# Side-chain changes in an antibody Fv against a YcfA-like protein

The target was a YcfA-like protein from Actinomycetes, possibly a single domain of it.

Target sequence: MGVNYPSMKSSDLLHILAHLGYIEDRRVGSHRRLKANGRPDLTFAFHDGQTVPPGLVRKILAKDVGLSEVEIREILK

The site included the target's strand and loop residues from Arg26 to Arg33, a stretch from Leu42 to Pro53, and a helical surface bearing Leu56, Lys59, Lys63 and Asp64.

Starting Fv: VH: QVQLQESGPGLVAPSQSLSITCTVSGFSLTKYDVNWVRQPPGKGLEWLGMIGTKNNADYNSALKSRLSISKDNSKSQVFLKMNSLHTDDTARYYCAREHFDALDYWGQGTTLTVSS VL: DIVLTQSPASLSASVGETVTITCRASGNILERLAWYQQKQGKSPQLLVYYADLLADGVPSRFSGSGSGTQYSLKINSLQPEDFGSYYCQHAYSDPATFGGGTKLEIK

Backbone model:
Amino acid sequence: MGVNYPSMKSSDLLHILAHLGYIEDRRVGSHRRLKANGRPDLTFAFHDGQTVPPGLVRKILAKDVGLSEVEIREILK
Amino acid sequence: QVQLQESGPGLVAPSQSLSITCTVSGFSLTKYDVNWVRQPPGKGLEWLGMIGTKNNADYNSALKSRLSISKDNSKSQVFLKMNSLHTDDTARYYCAREHFDALDYWGQGTTLTVSS
Amino acid sequence: DIVLTQSPASLSASVGETVTITCRASGNILERLAWYQQKQGKSPQLLVYYADLLADGVPSRFSGSGSGTQYSLKINSLQPEDFGSYYCQHAYSDPATFGGGTKLEIK
Repeated sequence: MGVNYPSMKSSDLLHILAHLGYIEDRRVGSHRRLKANGRPDLTFAFHDGQTVPPGLVRKILAKDVGLSEVEIREILK
Repeated sequence: QVQLQESGPGLVAPSQSLSITCTVSGFSLTKYDVNWVRQPPGKGLEWLGMIGTKNNADYNSALKSRLSISKDNSKSQVFLKMNSLHTDDTARYYCAREHFDALDYWGQGTTLTVSS
Repeated sequence: DIVLTQSPASLSASVGETVTITCRASGNILERLAWYQQKQGKSPQLLVYYADLLADGVPSRFSGSGSGTQYSLKINSLQPEDFGSYYCQHAYSDPATFGGGTKLEIK
């Protein structure tokens, strides 16, 4: 059984990433480079108030961060 | 209902300066970045620069010394200025809205010809 | 600066065929890649963002794929309106450079 990904506000996704240890390393234009110890770097290019669609929530959590389905289900609970 | 429209001088002499205005509607410049892209006749797309929601701008490194991007949020206008024009600057100039790391709406473009 | 190399530069195909266009990046762009279609005399239109997410209103015969430095756009069952030029663009860093383009022509 796969994960049912919601859409979410960009601020909510950023809070999830912060909980995972991501902090902003630098900002170029509107792109935020985020780093976390023991996790891959990623860029976060969403402005406040935007709604991130489910497919993109999936790409950030499962592919960019590399979380397992179990970890993602726990976070999205 | 999202629209972008470029307007510029059409024809300019070499060594002069270019000023193009991008007028937007259907979205706020406080919520979306705007990018500038040009296309010489018969050639590909070249990114020129962008201006972000916080008036932060960035530029194509090869053109950076000649480019300036600014905006007026209250007028819904973005401005591209380019100094020291060459005939190689002849192109169609577009403004485009950035959303989720892509350019989802483009203006129709305005043609600039740099000629004596 | 990240360089995007598109191939082929031009391609001839018939209506109903399936084609694939590739885009290779000079460094890892973390799937921050968009594809655009430009019909002759028109502005570019967004097809794909984040490597494989279709923009609103884009027919499902278009699909993007790839990761790291290698990306592709596939067009299944070509329609007459699909002929034109195709460009990739990365959004990993500034400058957000474009590939050189692929001209898709009717055979």

Binder residues are marked heavy or light and numbered sequentially along each chain. All structures and binding outcomes were computed rather than measured. Each variant was made from, and compared with, the best design so far, called the reference, which was initially the starting Fv.

## Variant 1

The variant with heavy F100D and light R32K was predicted to be a far worse binder than the reference. It could not be placed reliably on the target. Heavy Phe100 had rested against target Phe46, Pro53 and Leu56, probably a poor home for a carboxylate. Light Arg32 had bonded to target Thr43 and Asp64, an arrangement lysine might not reproduce.

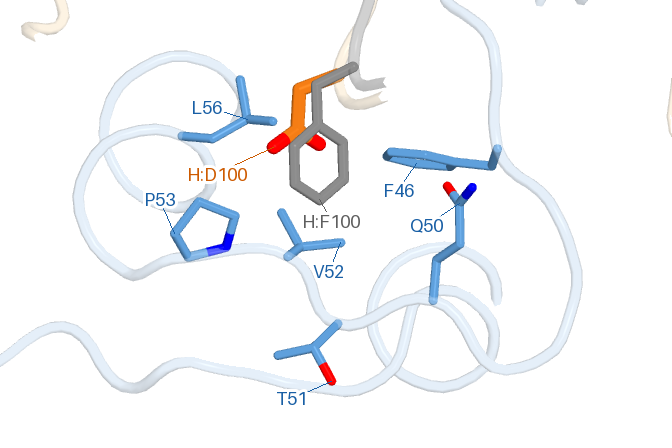
Heavy F100D is shown near target Phe46, Pro53 and Leu56, with the old side chain gray, the new one orange and target residues blue. The close-ups each come from a single predicted structure, whose polar contacts are dashed; some don't hold up in repeat predictions, and the text doesn't count them.

## Variant 2

Next came light L53W and D94F, which greatly diminished predicted binding. Light Trp53 kept the leucine's contacts with target Gly55 and Leu56 but lost Lys59. Light Phe94 met target Val28 and His31, where aspartate had only grazed Val28 and Gly29. The added bulk may have shifted the fit, since light Arg32 also lost a hydrogen bond to target Thr43.

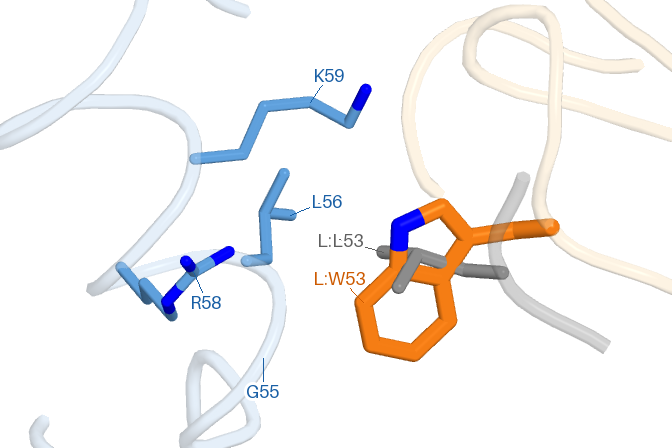
Light L53W is shown beside target Gly55, Leu56 and Lys59.

## Variant 3

With heavy D33Y and light Y49I in place, the Fv was expected to bind far worse. No dependable binding geometry emerged. Heavy Asp33 had hydrogen-bonded to target Ser30 and His47, whereas light Tyr49, in the framework, only brushed target Pro53 and Leu56, making the heavy change the likelier cause.

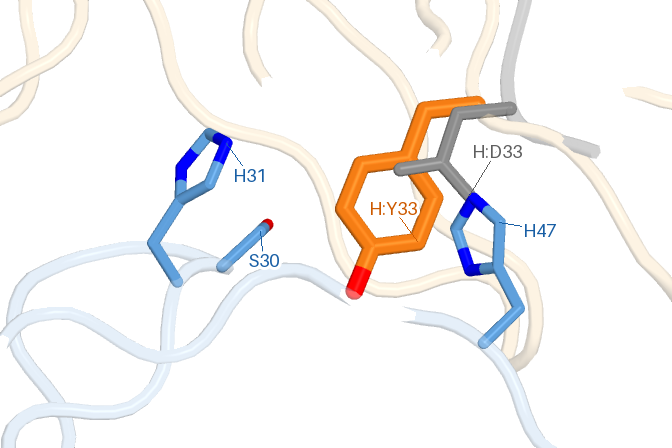
Heavy D33Y is shown with target Ser30, His31 and His47.

## Variant 4

Heavy K54D and F100W improved predicted binding, and both were carried forward. Heavy Asp54 hydrogen-bonded to the backbone of target Gly29, where lysine had found no lasting partner. In CDR-H3, heavy Trp100 gave up target Phe46, kept Pro53 and Leu56, and added Ala45, His47 and Val52, with a bond from its backbone to His47. The larger ring plausibly covered this mostly nonpolar patch better, though either change could have supplied the gain.

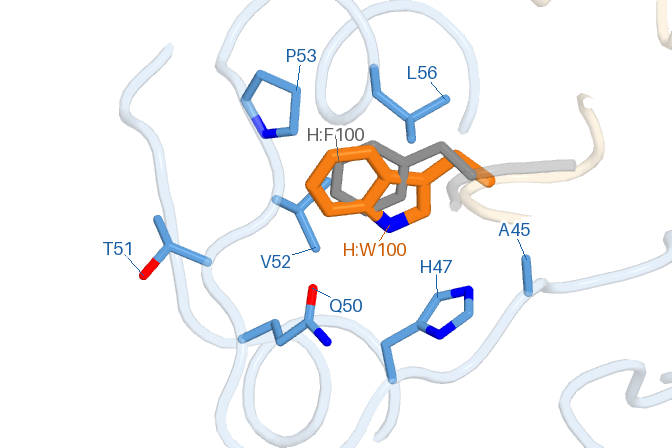
Heavy F100W is shown among target Ala45, His47, Val52, Pro53 and Leu56.

## Variant 5

In the variant with heavy Y32P and light Y50R, the modelled hold on the target was weaker. Heavy Pro32 lost the tyrosine's packing and hydrogen bond with target Gln50, and heavy His99 lost its bond to that glutamine too. Light Arg50 still met target Leu56 and Lys59 and added a salt bridge to Asp64, apparently without making up the difference.

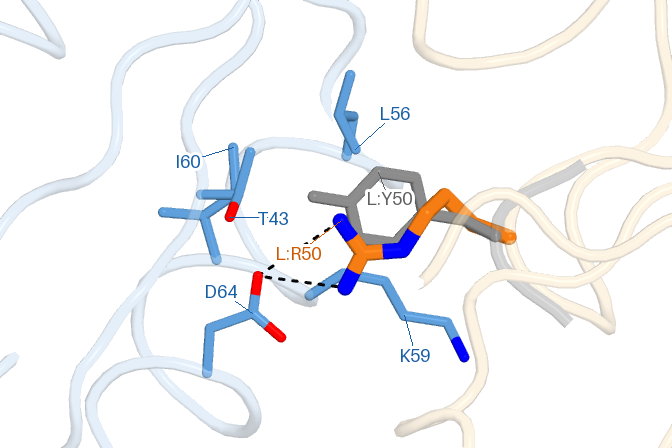
Light Y50R is shown near target Leu56, Lys59 and Asp64.

## Variant 6

Heavy D33E with light Y50I gave a complex computed to be far looser than the reference. Its geometry was too uncertain to interpret. Heavy Asp33 had fitted against target Gly29 and Ser30, bonding to the serine's backbone and side chain, so an extra methylene may have been too much. Light Tyr50's contacts with target Leu56 and Lys59 were also at stake.

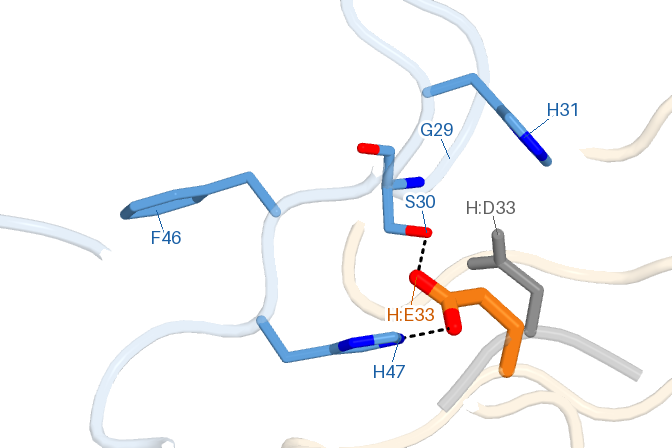
Heavy D33E is shown beside target Gly29, Ser30 and His47.

## Variant 7

The heavy K31S and H99L variant was a better predicted binder and became the reference. Heavy Ser31 made a backbone hydrogen bond to target His47, which lysine had only skimmed. Heavy Leu99 stayed against His47 but gave up the histidine's bond to target Gln50, while heavy Asp101 regained a bond to target His31. The heavy loops may simply have seated better.

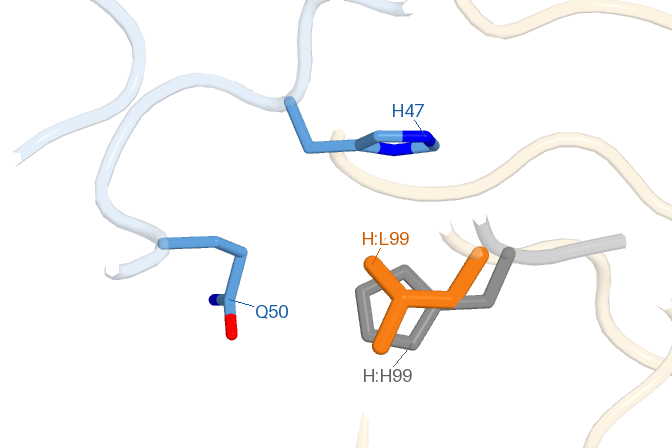
Heavy H99L is shown with target His47 and Gln50.

## Variant 8

Heavy L99G and light L30V followed, leaving predicted binding essentially unaffected, and neither was kept. Heavy Gly99 exchanged packing against target His47 for a backbone hydrogen bond to it, while heavy Trp100 lost its own, perhaps an even trade. Light Val30, like the leucine, hardly reached target Asp64.

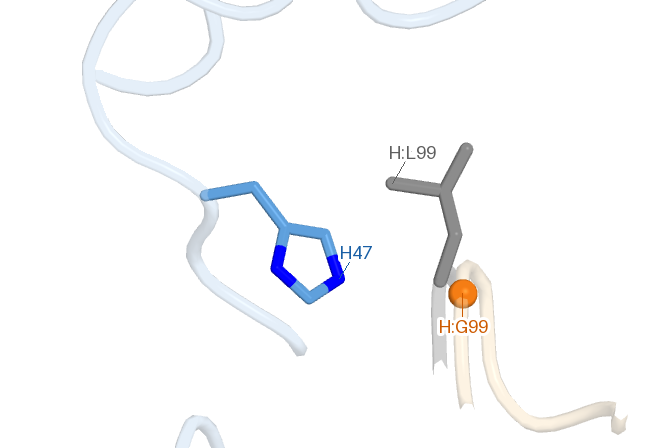
Heavy L99G is shown next to target His47.

## Variant 9

With heavy S31E, D54H and W100Q in place, the Fv was expected to bind far worse. Of the tryptophan's broad footprint, heavy Gln100 retained only target Leu56, and heavy His54 lost the bond to target Gly29. Heavy Glu31 bonded through its backbone to target Gln50 as well as His47, seemingly small compensation.

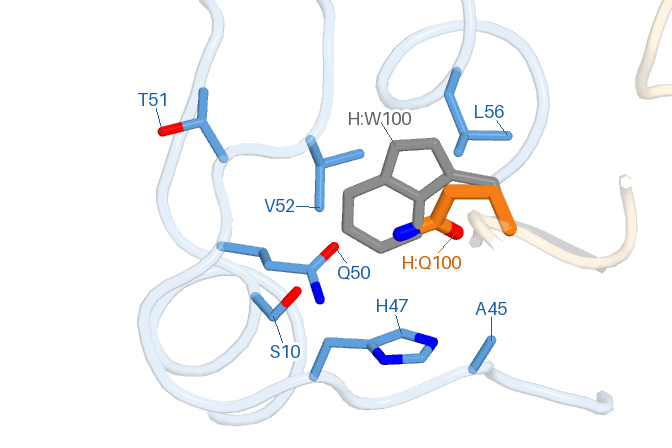
Heavy W100Q is shown among target Ala45, His47, Val52 and Leu56.

## Variant 10

Heavy D54I with light R32M and D94S sharply weakened predicted binding. Light Met32 lay against target Thr43 but could replace neither the arginine's bond to that backbone nor its salt bridge to Asp64. Heavy Ile54 lost the bond to target Gly29, and light Ser94 lost already marginal contacts. The missing polar partners were the likeliest cost.

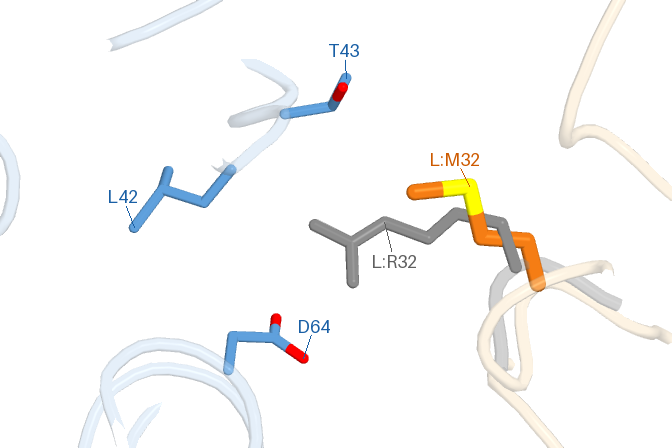
Light R32M is shown with target Leu42, Thr43 and Asp64.

## Variant 11

In the light Y49F and L53N variant, the modelled hold was much weaker. Light Leu53 had covered target Gly55, Leu56 and Lys59, but asparagine scarcely reached the last two. Although light Phe49 now met target Leu56, a small polar residue at light 53 probably suited this helix face poorly.

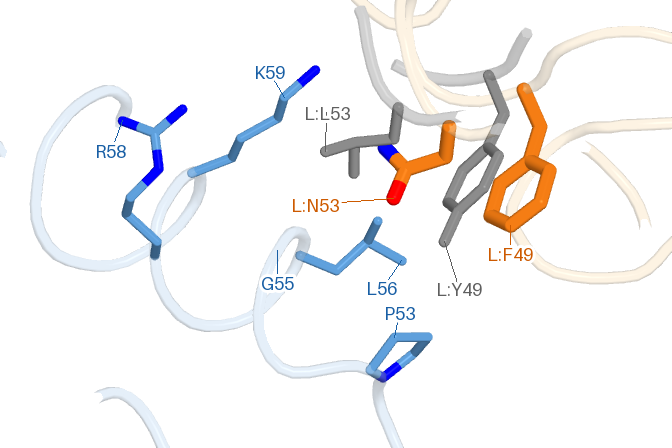
Light L53N and Y49F are shown near target Pro53, Gly55, Leu56 and Lys59.

## Variant 12

Heavy Y32D with light L30Y and D94E gave a complex computed to be tighter, and all three entered the reference. Heavy Asp32 hydrogen-bonded to target His47 and Gln50, where tyrosine had engaged only Gln50, and neighbouring heavy Ser31 gained a bond to the backbone of target Asp48. The longer light Glu94 settled against target Val28, while light Tyr30 remained peripheral. Their separate contributions were unresolved.

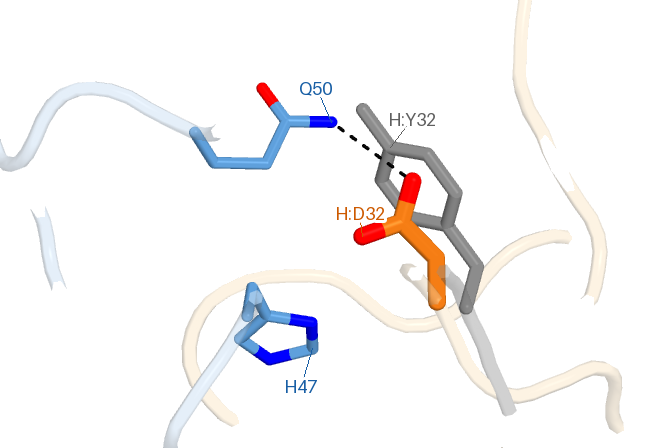
Heavy Y32D is shown beside target His47 and Gln50.

## Variant 13

The light D52V and L53F variant was a far worse predicted binder. Light Val52 lost the aspartate's salt bridge to target Lys59, while light Phe53 touched the same residues as leucine had. Heavy Ser31 and Asp32 also lost hydrogen bonds, suggesting that the missing charge or larger ring disturbed the wider fit.

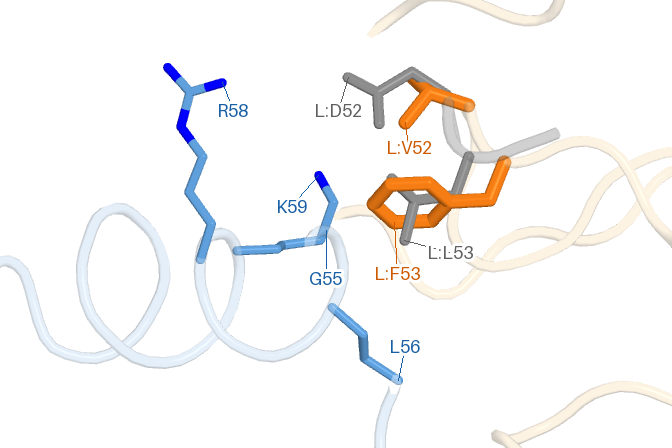
Light L53F and D52V are shown with target Gly55, Leu56 and Lys59.

## Variant 14

Next were light Y30F and S93D, which left predicted binding about the same and were not retained. Light Phe30 stayed at the fringe near target Asp64. Light Asp93 formed salt bridges with target Arg26 and Arg33, where serine had only grazed Arg33. The contacts did not explain why this brought no gain.

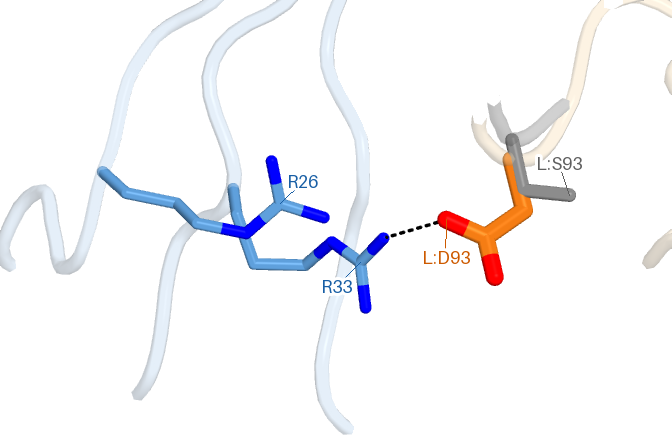
Light S93D is shown near target Arg26 and Arg33.

## Variant 15

With heavy D33E and light L53R in place, the Fv was expected to bind far worse. As in variant 6, a design with heavy Glu33 had no trustworthy placement, strengthening the suspicion that target Gly29 and Ser30 suited the shorter acid. Light Arg53 would also have brought positive charge close to target Lys59, where leucine had packed.

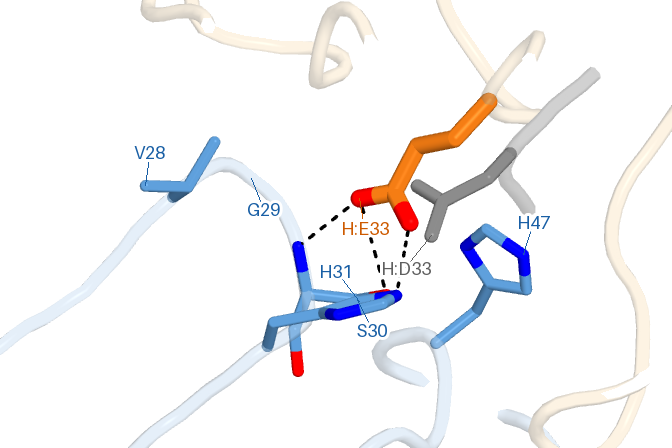
Heavy D33E is shown with target Gly29, Ser30 and His31.

## Variant 16

Heavy G52E and W100F greatly weakened predicted binding. Heavy Glu52 gained hydrogen bonds to target Ser30 that glycine had lacked. Heavy Phe100 recovered target Phe46 but lost much of the tryptophan's reach, including Ala45 and His47, and heavy Ser31 and Asp32 lost their bonds to His47. Either the smaller ring or crowding by the glutamate could have been responsible.

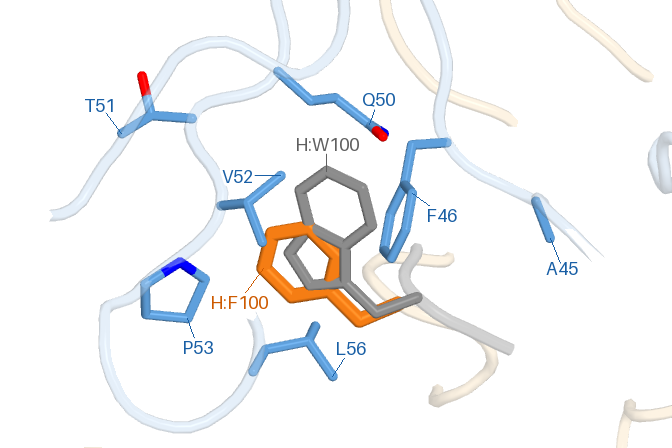
Heavy W100F is shown among target Phe46, Val52, Pro53 and Leu56.

## Variant 17

In the variant with heavy D32F and light Y50F and Y92D, the modelled hold was essentially unchanged, so the reference stood. Light Phe50 preserved the contacts with target Leu56 and Lys59, suggesting that the hydroxyl was dispensable. Heavy Phe32 traded hydrogen bonds for packing against target Gln50, and light Asp92 largely withdrew from target Thr43.

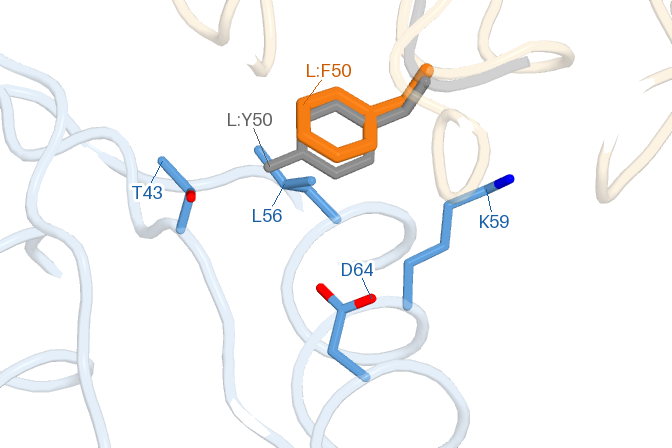
Light Y50F is shown beside target Leu56 and Lys59.

## Variant 18

Heavy D32Y and W100A gave a complex computed to be far looser. Heavy Ala100 reached only target Phe46, and heavy Tyr32 lost the aspartate's bonds to target His47 and Gln50. Since tyrosine had served in earlier references, removing the indole was probably the greater loss.

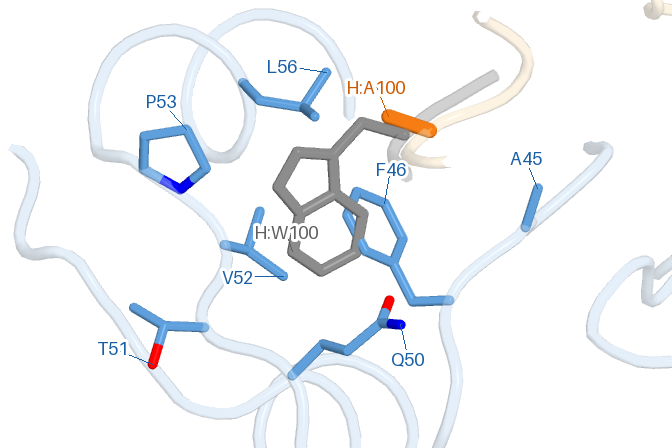
Heavy W100A is shown among target Ala45, Phe46, Val52 and Leu56.

## What the predictions favored

The best design was variant 12, predicted to bind far better than the start, with a confidently modelled interface. It carried heavy K31S, Y32D, K54D, H99L and F100W, and light L30Y and D94E.

Final Fv: VH: QVQLQESGPGLVAPSQSLSITCTVSGFSLTSDDVNWVRQPPGKGLEWLGMIGTDNNADYNSALKSRLSISKDNSKSQVFLKMNSLHTDDTARYYCARELWDALDYWGQGTTLTVSS VL: DIVLTQSPASLSASVGETVTITCRASGNIYERLAWYQQKQGKSPQLLVYYADLLADGVPSRFSGSGSGTQYSLKINSLQPEDFGSYYCQHAYSEPATFGGGTKLEIK

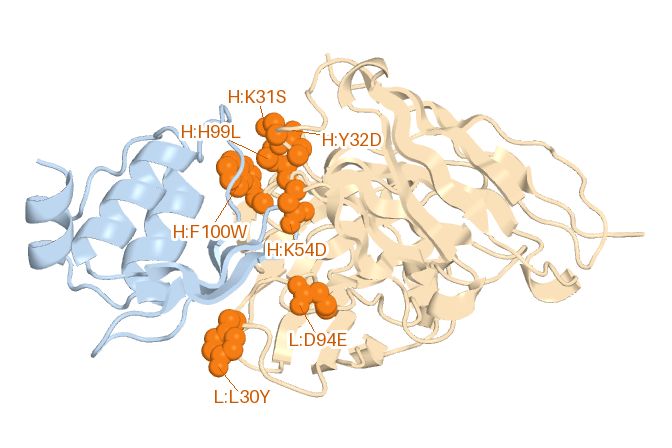
The final complex is shown with the target pale blue, the binder pale orange and side chains that differ from the start as orange spheres.

Because changes always came in groups, preferences at single positions remained inferences. In the heavy chain, the predictions favored tryptophan at 100, spread over the target patch from Ala45 to Leu56. They also favored short polar residues: heavy Asp33 and Asp54 against target Gly29 and Ser30, and heavy Ser31 and Asp32 along the target's His47 loop, although phenylalanine was tolerated at heavy 32. Heavy Glu98 and Asp101 bonded to target His31 but were never varied.

In the light chain, the favored pattern was leucine at 53 and an aromatic ring at 50 against the target helix, flanked by complementary charges. Light Arg32 paired with target Asp64, light Asp52 with target Lys59, and the unvaried light Glu31 with target Lys59 and Lys63. Light 30, 92 and 93 and heavy 99 appeared more forgiving.

The predictions argued against shrinking heavy Trp100, enlarging heavy Asp33, making light Leu53 bulkier or polar, and removing the established salt bridges.